Mutating a nanobody against a Caulobacter MmcQ/YjbR family DNA-binding protein

Target: MTPEAFRKLVLSFPRAREREVLGTREYRVRDRAFATWGWPQDGWITVKVPASEQEAFIRRYAACQSIPGRPGVMRLYLADVEENDIRPVVDAAWKLAVALD

Starting nanobody, numbered sequentially: QVQLQESGGGSVQPGGSLTLSCAASGYTDSIAVMGWFRQAPGKENEGVAAILFEFGRTTYADSVKGRFTISRDNAKDTVYLRMNSLKPEDTAIYYCASSDNFFLSVADMEYWGQGTQVTVSS

Folding the sequences together gives this model.
């Protein structure tokens, strides 16, 4: 999917906002960031989900990759994902940010 | 647990240069990002520069881009901020911070140094 489609998807969640931080794009609920675009790597998104849910996402969605030593943090190459596959991941990340807020 | 120690602050004239250092110690294998943040009197804490430990990628605030360079000594857990062409508006307390995730907001930084003063005045 395109970066613009991803942005629209994330901002459709209640209270989700985009913020530029040091030239990167973060998506957050108040002070709780839950997703990024183009950071740490160009073309990738990073999402933060509950560590207990991470393994199930990786097993269900081939596009979800863990990052060693970063529990609950997953990355996806945005060009290789479709909205219906990524929406559950974004939903889990958004729910975590709302719960911690 | 990570401890961060800044050094290299001081006073310089406009156009001058300084290099800040931040030494990390403790449980440093988990560090994903280190960065420099600054707070001027009466202003909010703002990000200046950040570096990723695993990927080596750097990013900068627009206000310092082209003048400041963040770097890391791969053999040491030490991050540097080389500041060139300093301006009076760069006057602030500079803080080193680190996080075990990739998010760069002040709220996402888990460990903070005590800060070092940089003063740019004639």
């Amino acid at each position: 999917m395109t970066p613009e489609a991803f942005r629209k998807l994330v901002l459709s969640f209640p209270r989700a906002r985009e913020r530029e931080v040091l030239g990167t794009r973060e998506y957050r609920v108040r002070d709780r960031a839950f997703a990024t675009w183009g950071w740490p790597q160009d073309g990738w998104i990073t999402v933060k989900v509950p560590a207990s849910e991470q393994e199930a996402f990786i097993r269900r969605y081939a596009a979800c990759q863990s990052i060693p030593g970063r529990p609950g943090v997953m990355r996806l190459y945005l060009a290789d994902v479709e909205e219906n596959d990524i929406r559950p991941v974004v939903d889990a990340a958004w729910k975590l940010a709302v719960a911690l807020d | 647990q990570v401890q961060l120690q800044e050094s290299g602050g001081g006073s310089v004239q406009p156009g001058g240069s300084l290099t800040l250092s931040c030494a990390a110690s403790g449980y440093t294998d988990s560090i994903a990002v280190m960065g420099w943040f600054r707070q001027a009197p009466g202003k909010e804490n703002e990000g200046v520069a950040a570096i990723l430990f695993e990927f080596g990628r750097t990013t900068y605030a627009d206000s310092v881009k082209g003048r400041f360079t963040i770097s890391r000594d791969n053999a040491k857990d030490t991050v540097y901020l080389r500041m060139n062409s300093l301006k009076p508006e760069d006057t602030a307390i500079y803080y080193c911070a680190s996080s075990d995730n990739f998010f760069l907001s002040v709220a996402d930084m888990e460990y903070w140094g005590q800060g070092t003063q940089v003063t740019v005045s004639s």

Every structure and binding effect described here comes from computation rather than experiment.

1. In the starting nanobody, the first parent, A32 in CDR1 rests against target R70, and F55 in CDR2 grazes target Q41. Is A32R+F55Y predicted to enhance affinity, reduce it or leave it unchanged? Reduce it. R32 hydrogen-bonds to the target's P68 backbone, while Y55 meets target Q41 and hydrogen-bonds to target R75. These gains do not explain the setback, though an arginine near target R70 may be unwelcome.

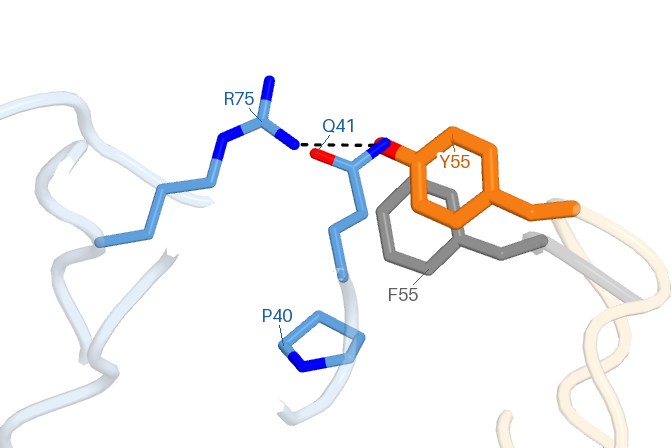
F55Y beside target P40, Q41 and R75, with the old side chain gray, the new one orange and target residues blue. Throughout, dashed lines are the polar contacts of just the one model drawn; the text counts only contacts that most of the models share.

2. Binder L52 lies against target W39 and P40. In CDR3, N101 brushes target K48 and S105 hydrogen-bonds to target E26. True or false: L52Y+N101Y+S105Q is predicted to favor binding. False; it should strongly disfavor it. The mutant cannot be placed reliably on the target. Every replacement is larger, so crowding is plausible, but none can be singled out.

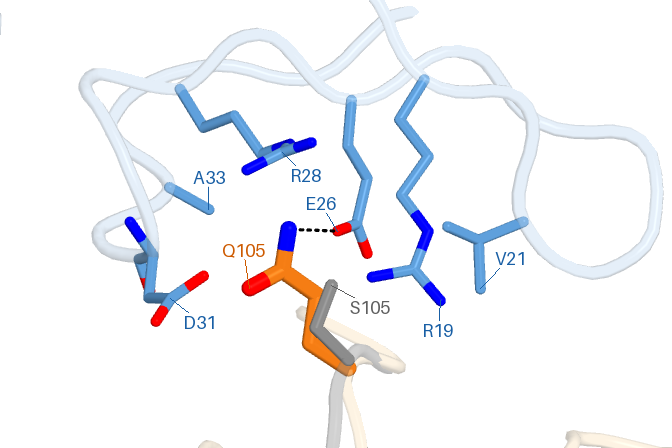
S105Q with target R19, V21, E26 and R28.

3. Binder R57 covers target W39 and P40, hydrogen-bonds to the G38 and P40 backbone, and pairs with target D42. Binder A107 scarcely reaches target D31. Is R57S+A107E expected to disrupt association? No, the prediction is that it promotes association, and the mutant becomes the parent. S57 keeps the contacts with target W39 and P40, and E107 forms salt bridges with target R19 and R28. Matching these basic strand residues may outweigh the lost D42 pairing.

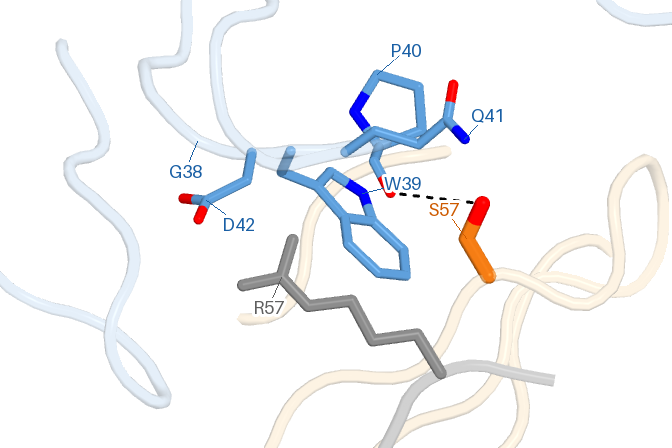
R57S with target G38, W39, P40 and D42.

4. Binder S105 now hydrogen-bonds to target E26 and R28. How would you categorise the predicted effect of S105T on affinity? It is affinity-reducing. T105 leans on target R19 and V21 but loses the hydrogen bonds. Its extra methyl probably keeps the hydroxyl from lining up as serine's does.

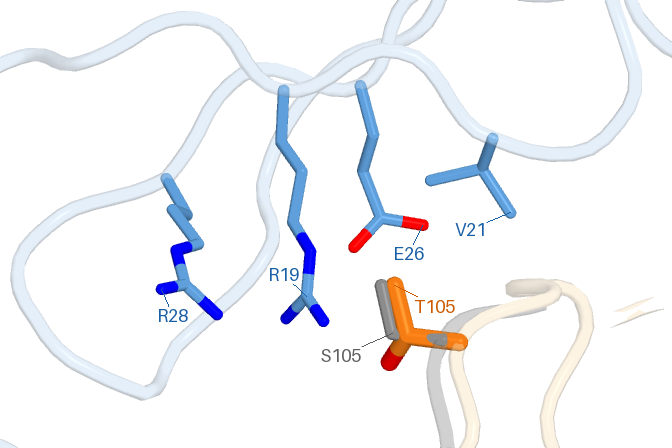
S105T with target R19, V21, E26 and R28.

5. Binder A32 touches target R70, and E107 pairs with target R19 and R28. Binder F102 contacts target W39, P40, T46, I67 and V73, with a backbone hydrogen bond to W39. True or false: A32D+F102N+E107Y should bind better than the parent. False; predicted binding is far worse. No dependable complex emerges. Giving up both an aromatic contact and the acid at 107 may be too costly.

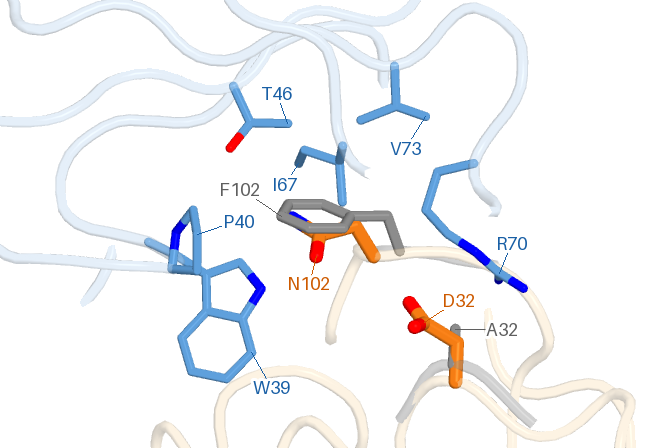
F102N and A32D with target W39, P40, I67 and R70.

6. Next to that same F102, binder F103 sits against target A33, F34, T36 and K48. Does F102D+F103W disrupt the modelled association? No, it promotes it, and both mutations are carried forward. D102 retains the backbone bond to target W39 and forms salt bridges with target R70 and R75, as does binder E54. W103 additionally reaches target A35 and T46. CDR1 lets go of target R70, but the charge pairing and broader ring may together compensate.

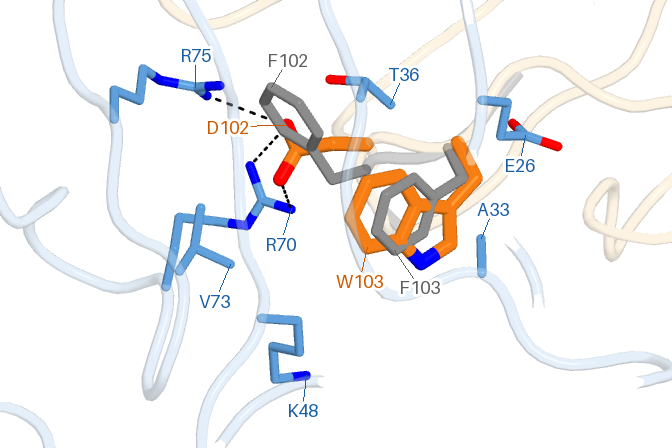
F102D and F103W with target A33, T36, K48, R70 and R75.

7. Binder T59, in CDR2, hydrogen-bonds to the target's L22 backbone and nestles against target L22 and W39. Should T59F raise, lower or preserve predicted affinity? It lowers it sharply. F59 touches target L22, T24 and W39 but cannot make the hydrogen bond, and binder E54 loses its salt bridges. The ring may be nudging CDR2 out of position.

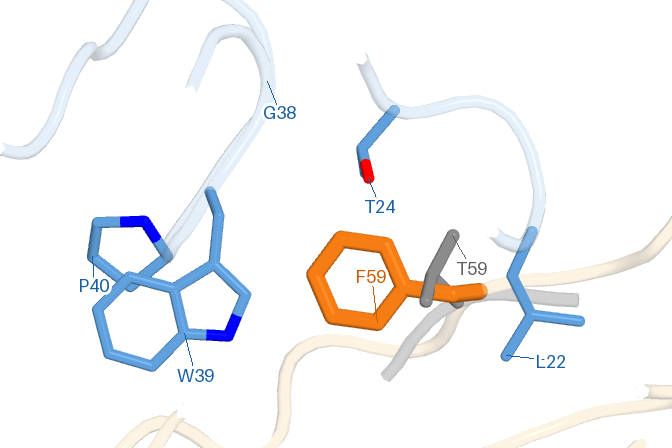
T59F with target L22, T24 and W39.

8. Binder S57 touches target P40 and hydrogen-bonds to its backbone. Binder L104 lies against target L22 and W39, with a backbone bond to target E26. True or false: S57I+L104R would favor binding in the model. False; it strongly disfavors it. The binding mode becomes uncertain. Arginine among hydrophobic neighbors is a likely problem, though losing serine's hydroxyl could contribute.

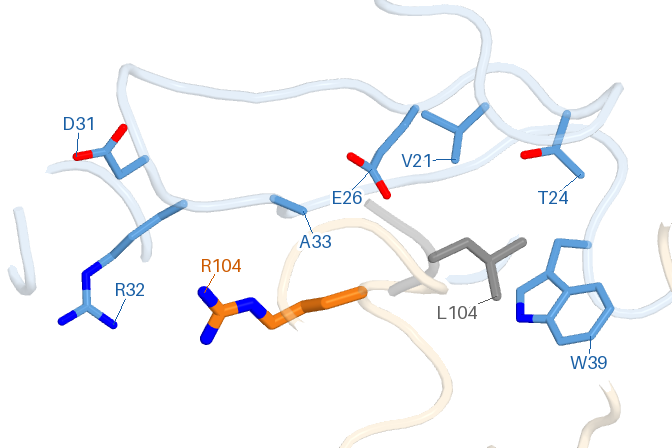
L104R, overlaid on the parent's pose, with target V21, T24, E26 and W39.

9. Binder D102 touches target T46 and pairs with target R70 and R75. Binder D108 pairs with target R28 but lies near the like-charged target E26. Is D102G+D108S predicted to disrupt association? Yes, severely. G102 keeps only the backbone bond to target W39, S108 makes no stable contact, and binder E54's salt bridges also vanish. Any relief from repulsion seems small beside the lost charge pairs.

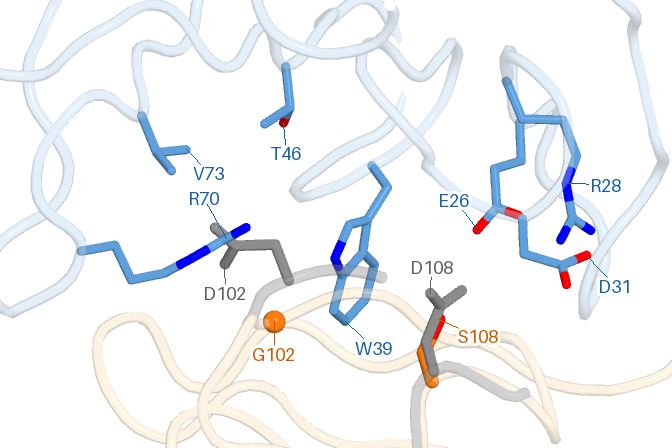
D102G and D108S with target E26, R28, W39 and R70.

10. Binder T59 still holds the target's L22 backbone, and binder D108 pairs with target R28. Where does T59Y+D108T fall in predicted affinity: above, below or level with the parent? Far below. The model finds no convincing placement. Added bulk at 59, the missing acid at 108, or both could be responsible.

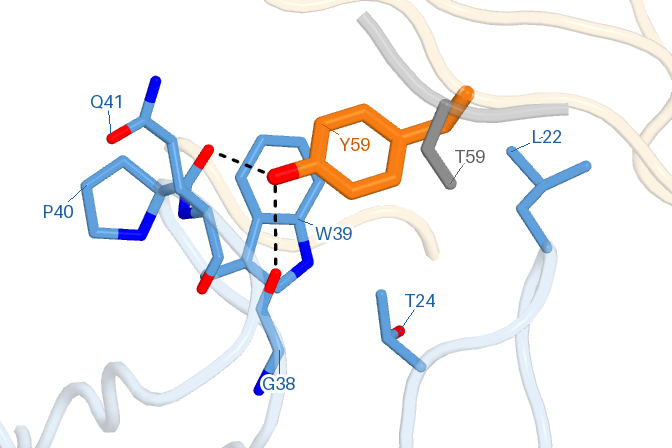
T59Y with target L22, T24 and W39.

11. Binder E54 pairs with target R70 and R75, while S57 and S105 hydrogen-bond to target P40 and E26, respectively. True or false: E54R+S57D+S105R is expected to favor binding. False; the prediction is much weaker binding. R54 has no lasting contact, and D57 hydrogen-bonds to target Q41. R105 pairs with target E26 but also approaches target R19 and R28, and binder D102 and D108 lose salt bridges. Positive charge seems poorly suited to either arginine patch.

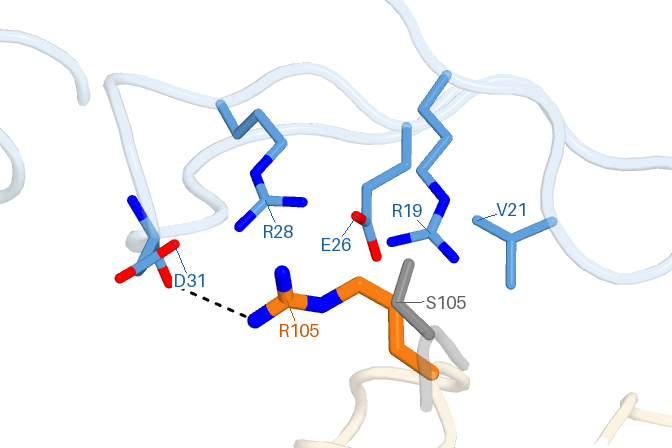
S105R with target R19, E26 and R28.

12. Binder L104 fits against target L22 and W39, its backbone bonded to target E26. Does L104F disrupt the computed association? Yes, greatly. F104 also reaches target V21 and T24, but neither it nor binder S105 now hydrogen-bonds to target E26, and binder W103 leaves target K48. The larger ring probably displaces this stretch of CDR3.

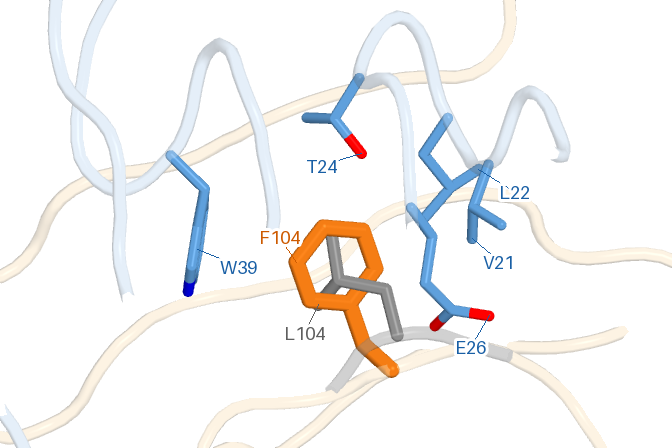
L104F with target V21, L22, T24, E26 and W39.

13. Binder E54 forms salt bridges with target R70 and R75. Is E54D modelled as affinity-enhancing, affinity-reducing or affinity-neutral? Affinity-enhancing, so it joins the parent. D54 keeps the same partners, binder F55 shifts from target I67 toward P40 and Q41, and binder L104 loses its backbone bond. The contacts offer no clear explanation, but a shorter acid may pair with less loss of flexibility.

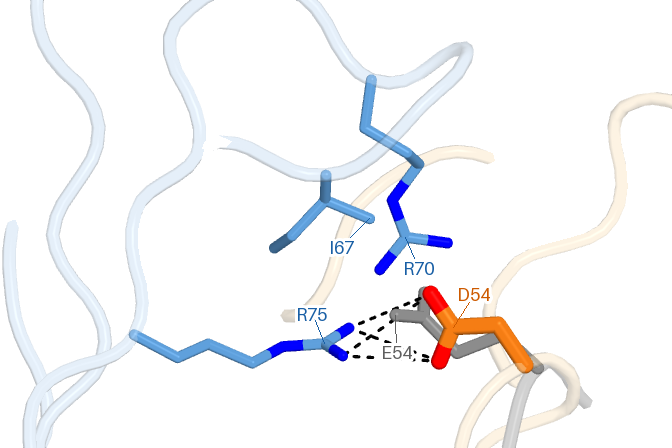
E54D with target I67, R70 and R75.

14. Binder L52 touches target W39 and P40, D102 pairs with target R70 and R75, and W103 spans target A33 through T36 and T46 through K48. True or false: L52I+D102L+W103F should favor binding. False; it is predicted to disfavor it. I52 keeps only target W39, and F103 trades target T46 and V47 for E26. L102 touches target V73 but cannot form salt bridges, and binder D54 loses target R75. Weaker charge pairing is a plausible cause.

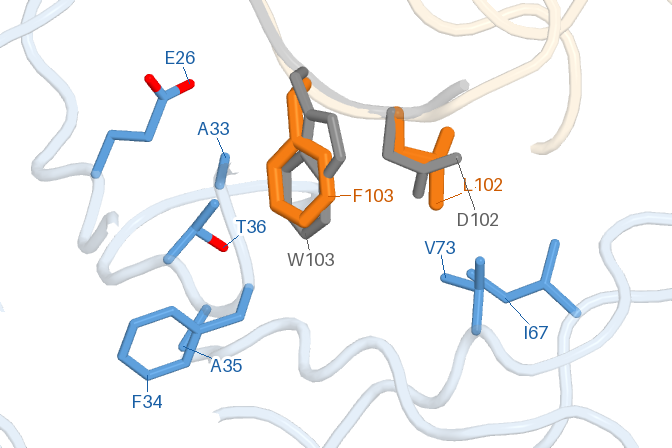
W103F and D102L with target A33, T36, I67 and V73.

15. Binder D54 pairs with target R70 and R75, F55 rests on target P40 and Q41, and S105 hydrogen-bonds to target R19 and E26. Would D54W+F55S+S105R be expected to disrupt association? Yes, heavily. No trustworthy arrangement is found. Removing an acid and a ring while placing arginine beside target arginines gives several possible causes.

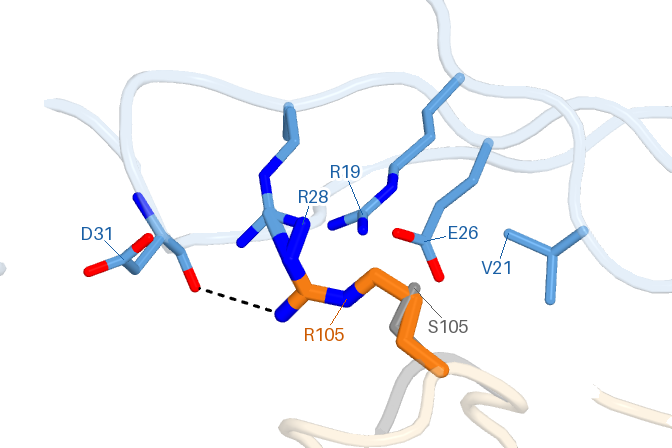
S105R with target R19, V21, E26 and R28.

16. Binder T59 contacts target L22 and W39 and hydrogen-bonds to the L22 backbone. Which way, if any, does T59E move predicted affinity? Downward. E59 touches target T24 and W39 but loses L22 altogether. An acid likely gains little here, where it finds no basic partner and cannot donate threonine's hydrogen bond.

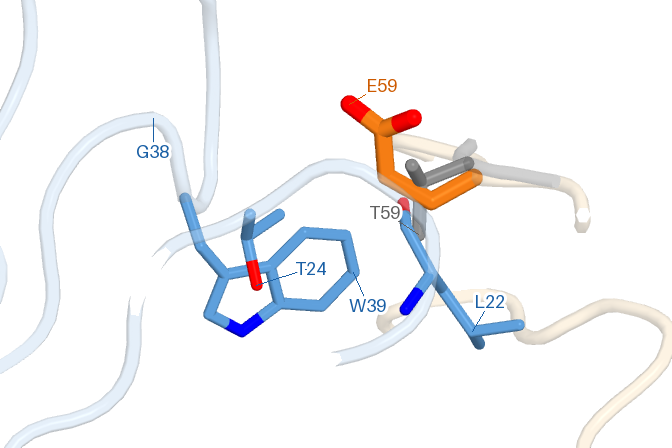
T59E with target L22, T24 and W39.

17. The parent retains T59 against target L22 and W39. True or false: T59Y alone is predicted to favor binding. False; it strongly disfavors it. The complex cannot be modelled with confidence, so this mutation could suffice to explain mutant 10. Tyrosine's hydroxyl presumably sits too far out to replace threonine's.

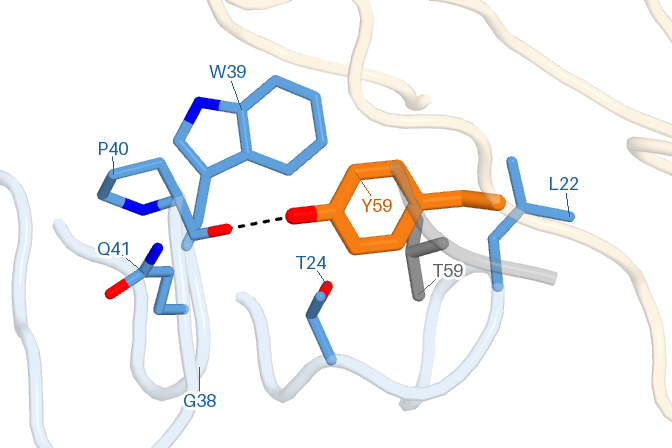
T59Y with target L22, G38, W39 and P40.

18. Binder L52 contacts target W39 and P40, N101 has no consistent partner, and W103 covers the target strands around A33 and K48. Is L52N+N101D+W103F predicted to disrupt association? No, it promotes association, and all three mutations are kept. N52 preserves leucine's contacts, D101 forms a salt bridge with target K48, and F103 covers much the same surface. Target R70 leaves binder D102 and hydrogen-bonds to the CDR1 backbone. The added charge pair may help, though it is not tested alone.

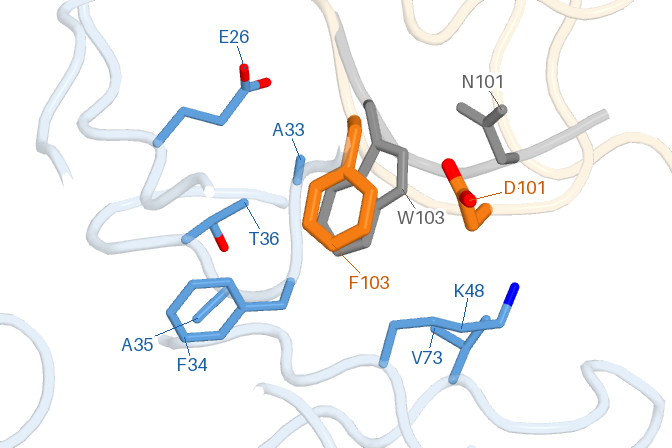
W103F and N101D with target E26, A33, T36 and K48.

Mutant 18 is the best design overall, with a confidently modelled interface and far better predicted binding than the start. It carries L52N+E54D+R57S+N101D+F102D+A107E, with position 103 back to phenylalanine.

Final nanobody: QVQLQESGGGSVQPGGSLTLSCAASGYTDSIAVMGWFRQAPGKENEGVAAINFDFGSTTYADSVKGRFTISRDNAKDTVYLRMNSLKPEDTAIYYCASSDDDFLSVEDMEYWGQGTQVTVSS

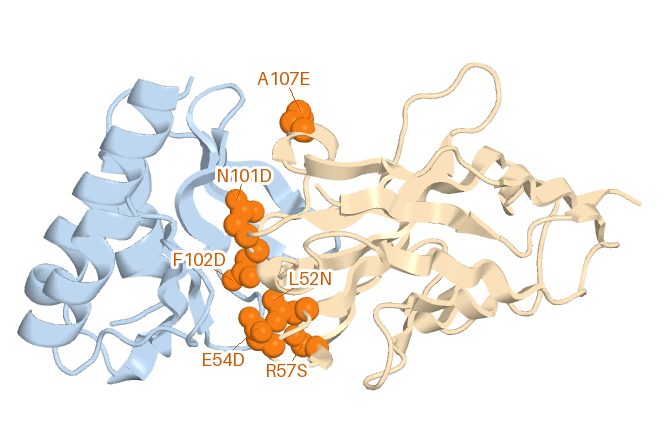
The final complex, with the target pale blue, the binder pale orange and side chains that differ from the start as orange spheres.

The predictions favor acids facing this target's basic residues: binder D54 at target R70 and R75, D102 at R75, D101 at K48, E107 at R19 and D108 at R28. Apart from D54, their support comes from combined mutations.

They also favor closely fitted hydrophobic groups: an aromatic at binder 103 over target A33 through T36, leucine at 104 against target L22 and W39, and phenylalanine at 55 near target P40 and I67. Small hydroxyl side chains supply hydrogen bonds, with binder T59 reaching the target's L22 backbone, S57 its P40 backbone, and S105 its R19 and E26.

The changes to avoid, by these predictions, are aromatics or glutamate at binder 59, larger residues at 104 or 105, added arginines near the target's own, and removal of the paired acids. Touching more of the target is not enough when existing hydrogen bonds and salt bridges are the price.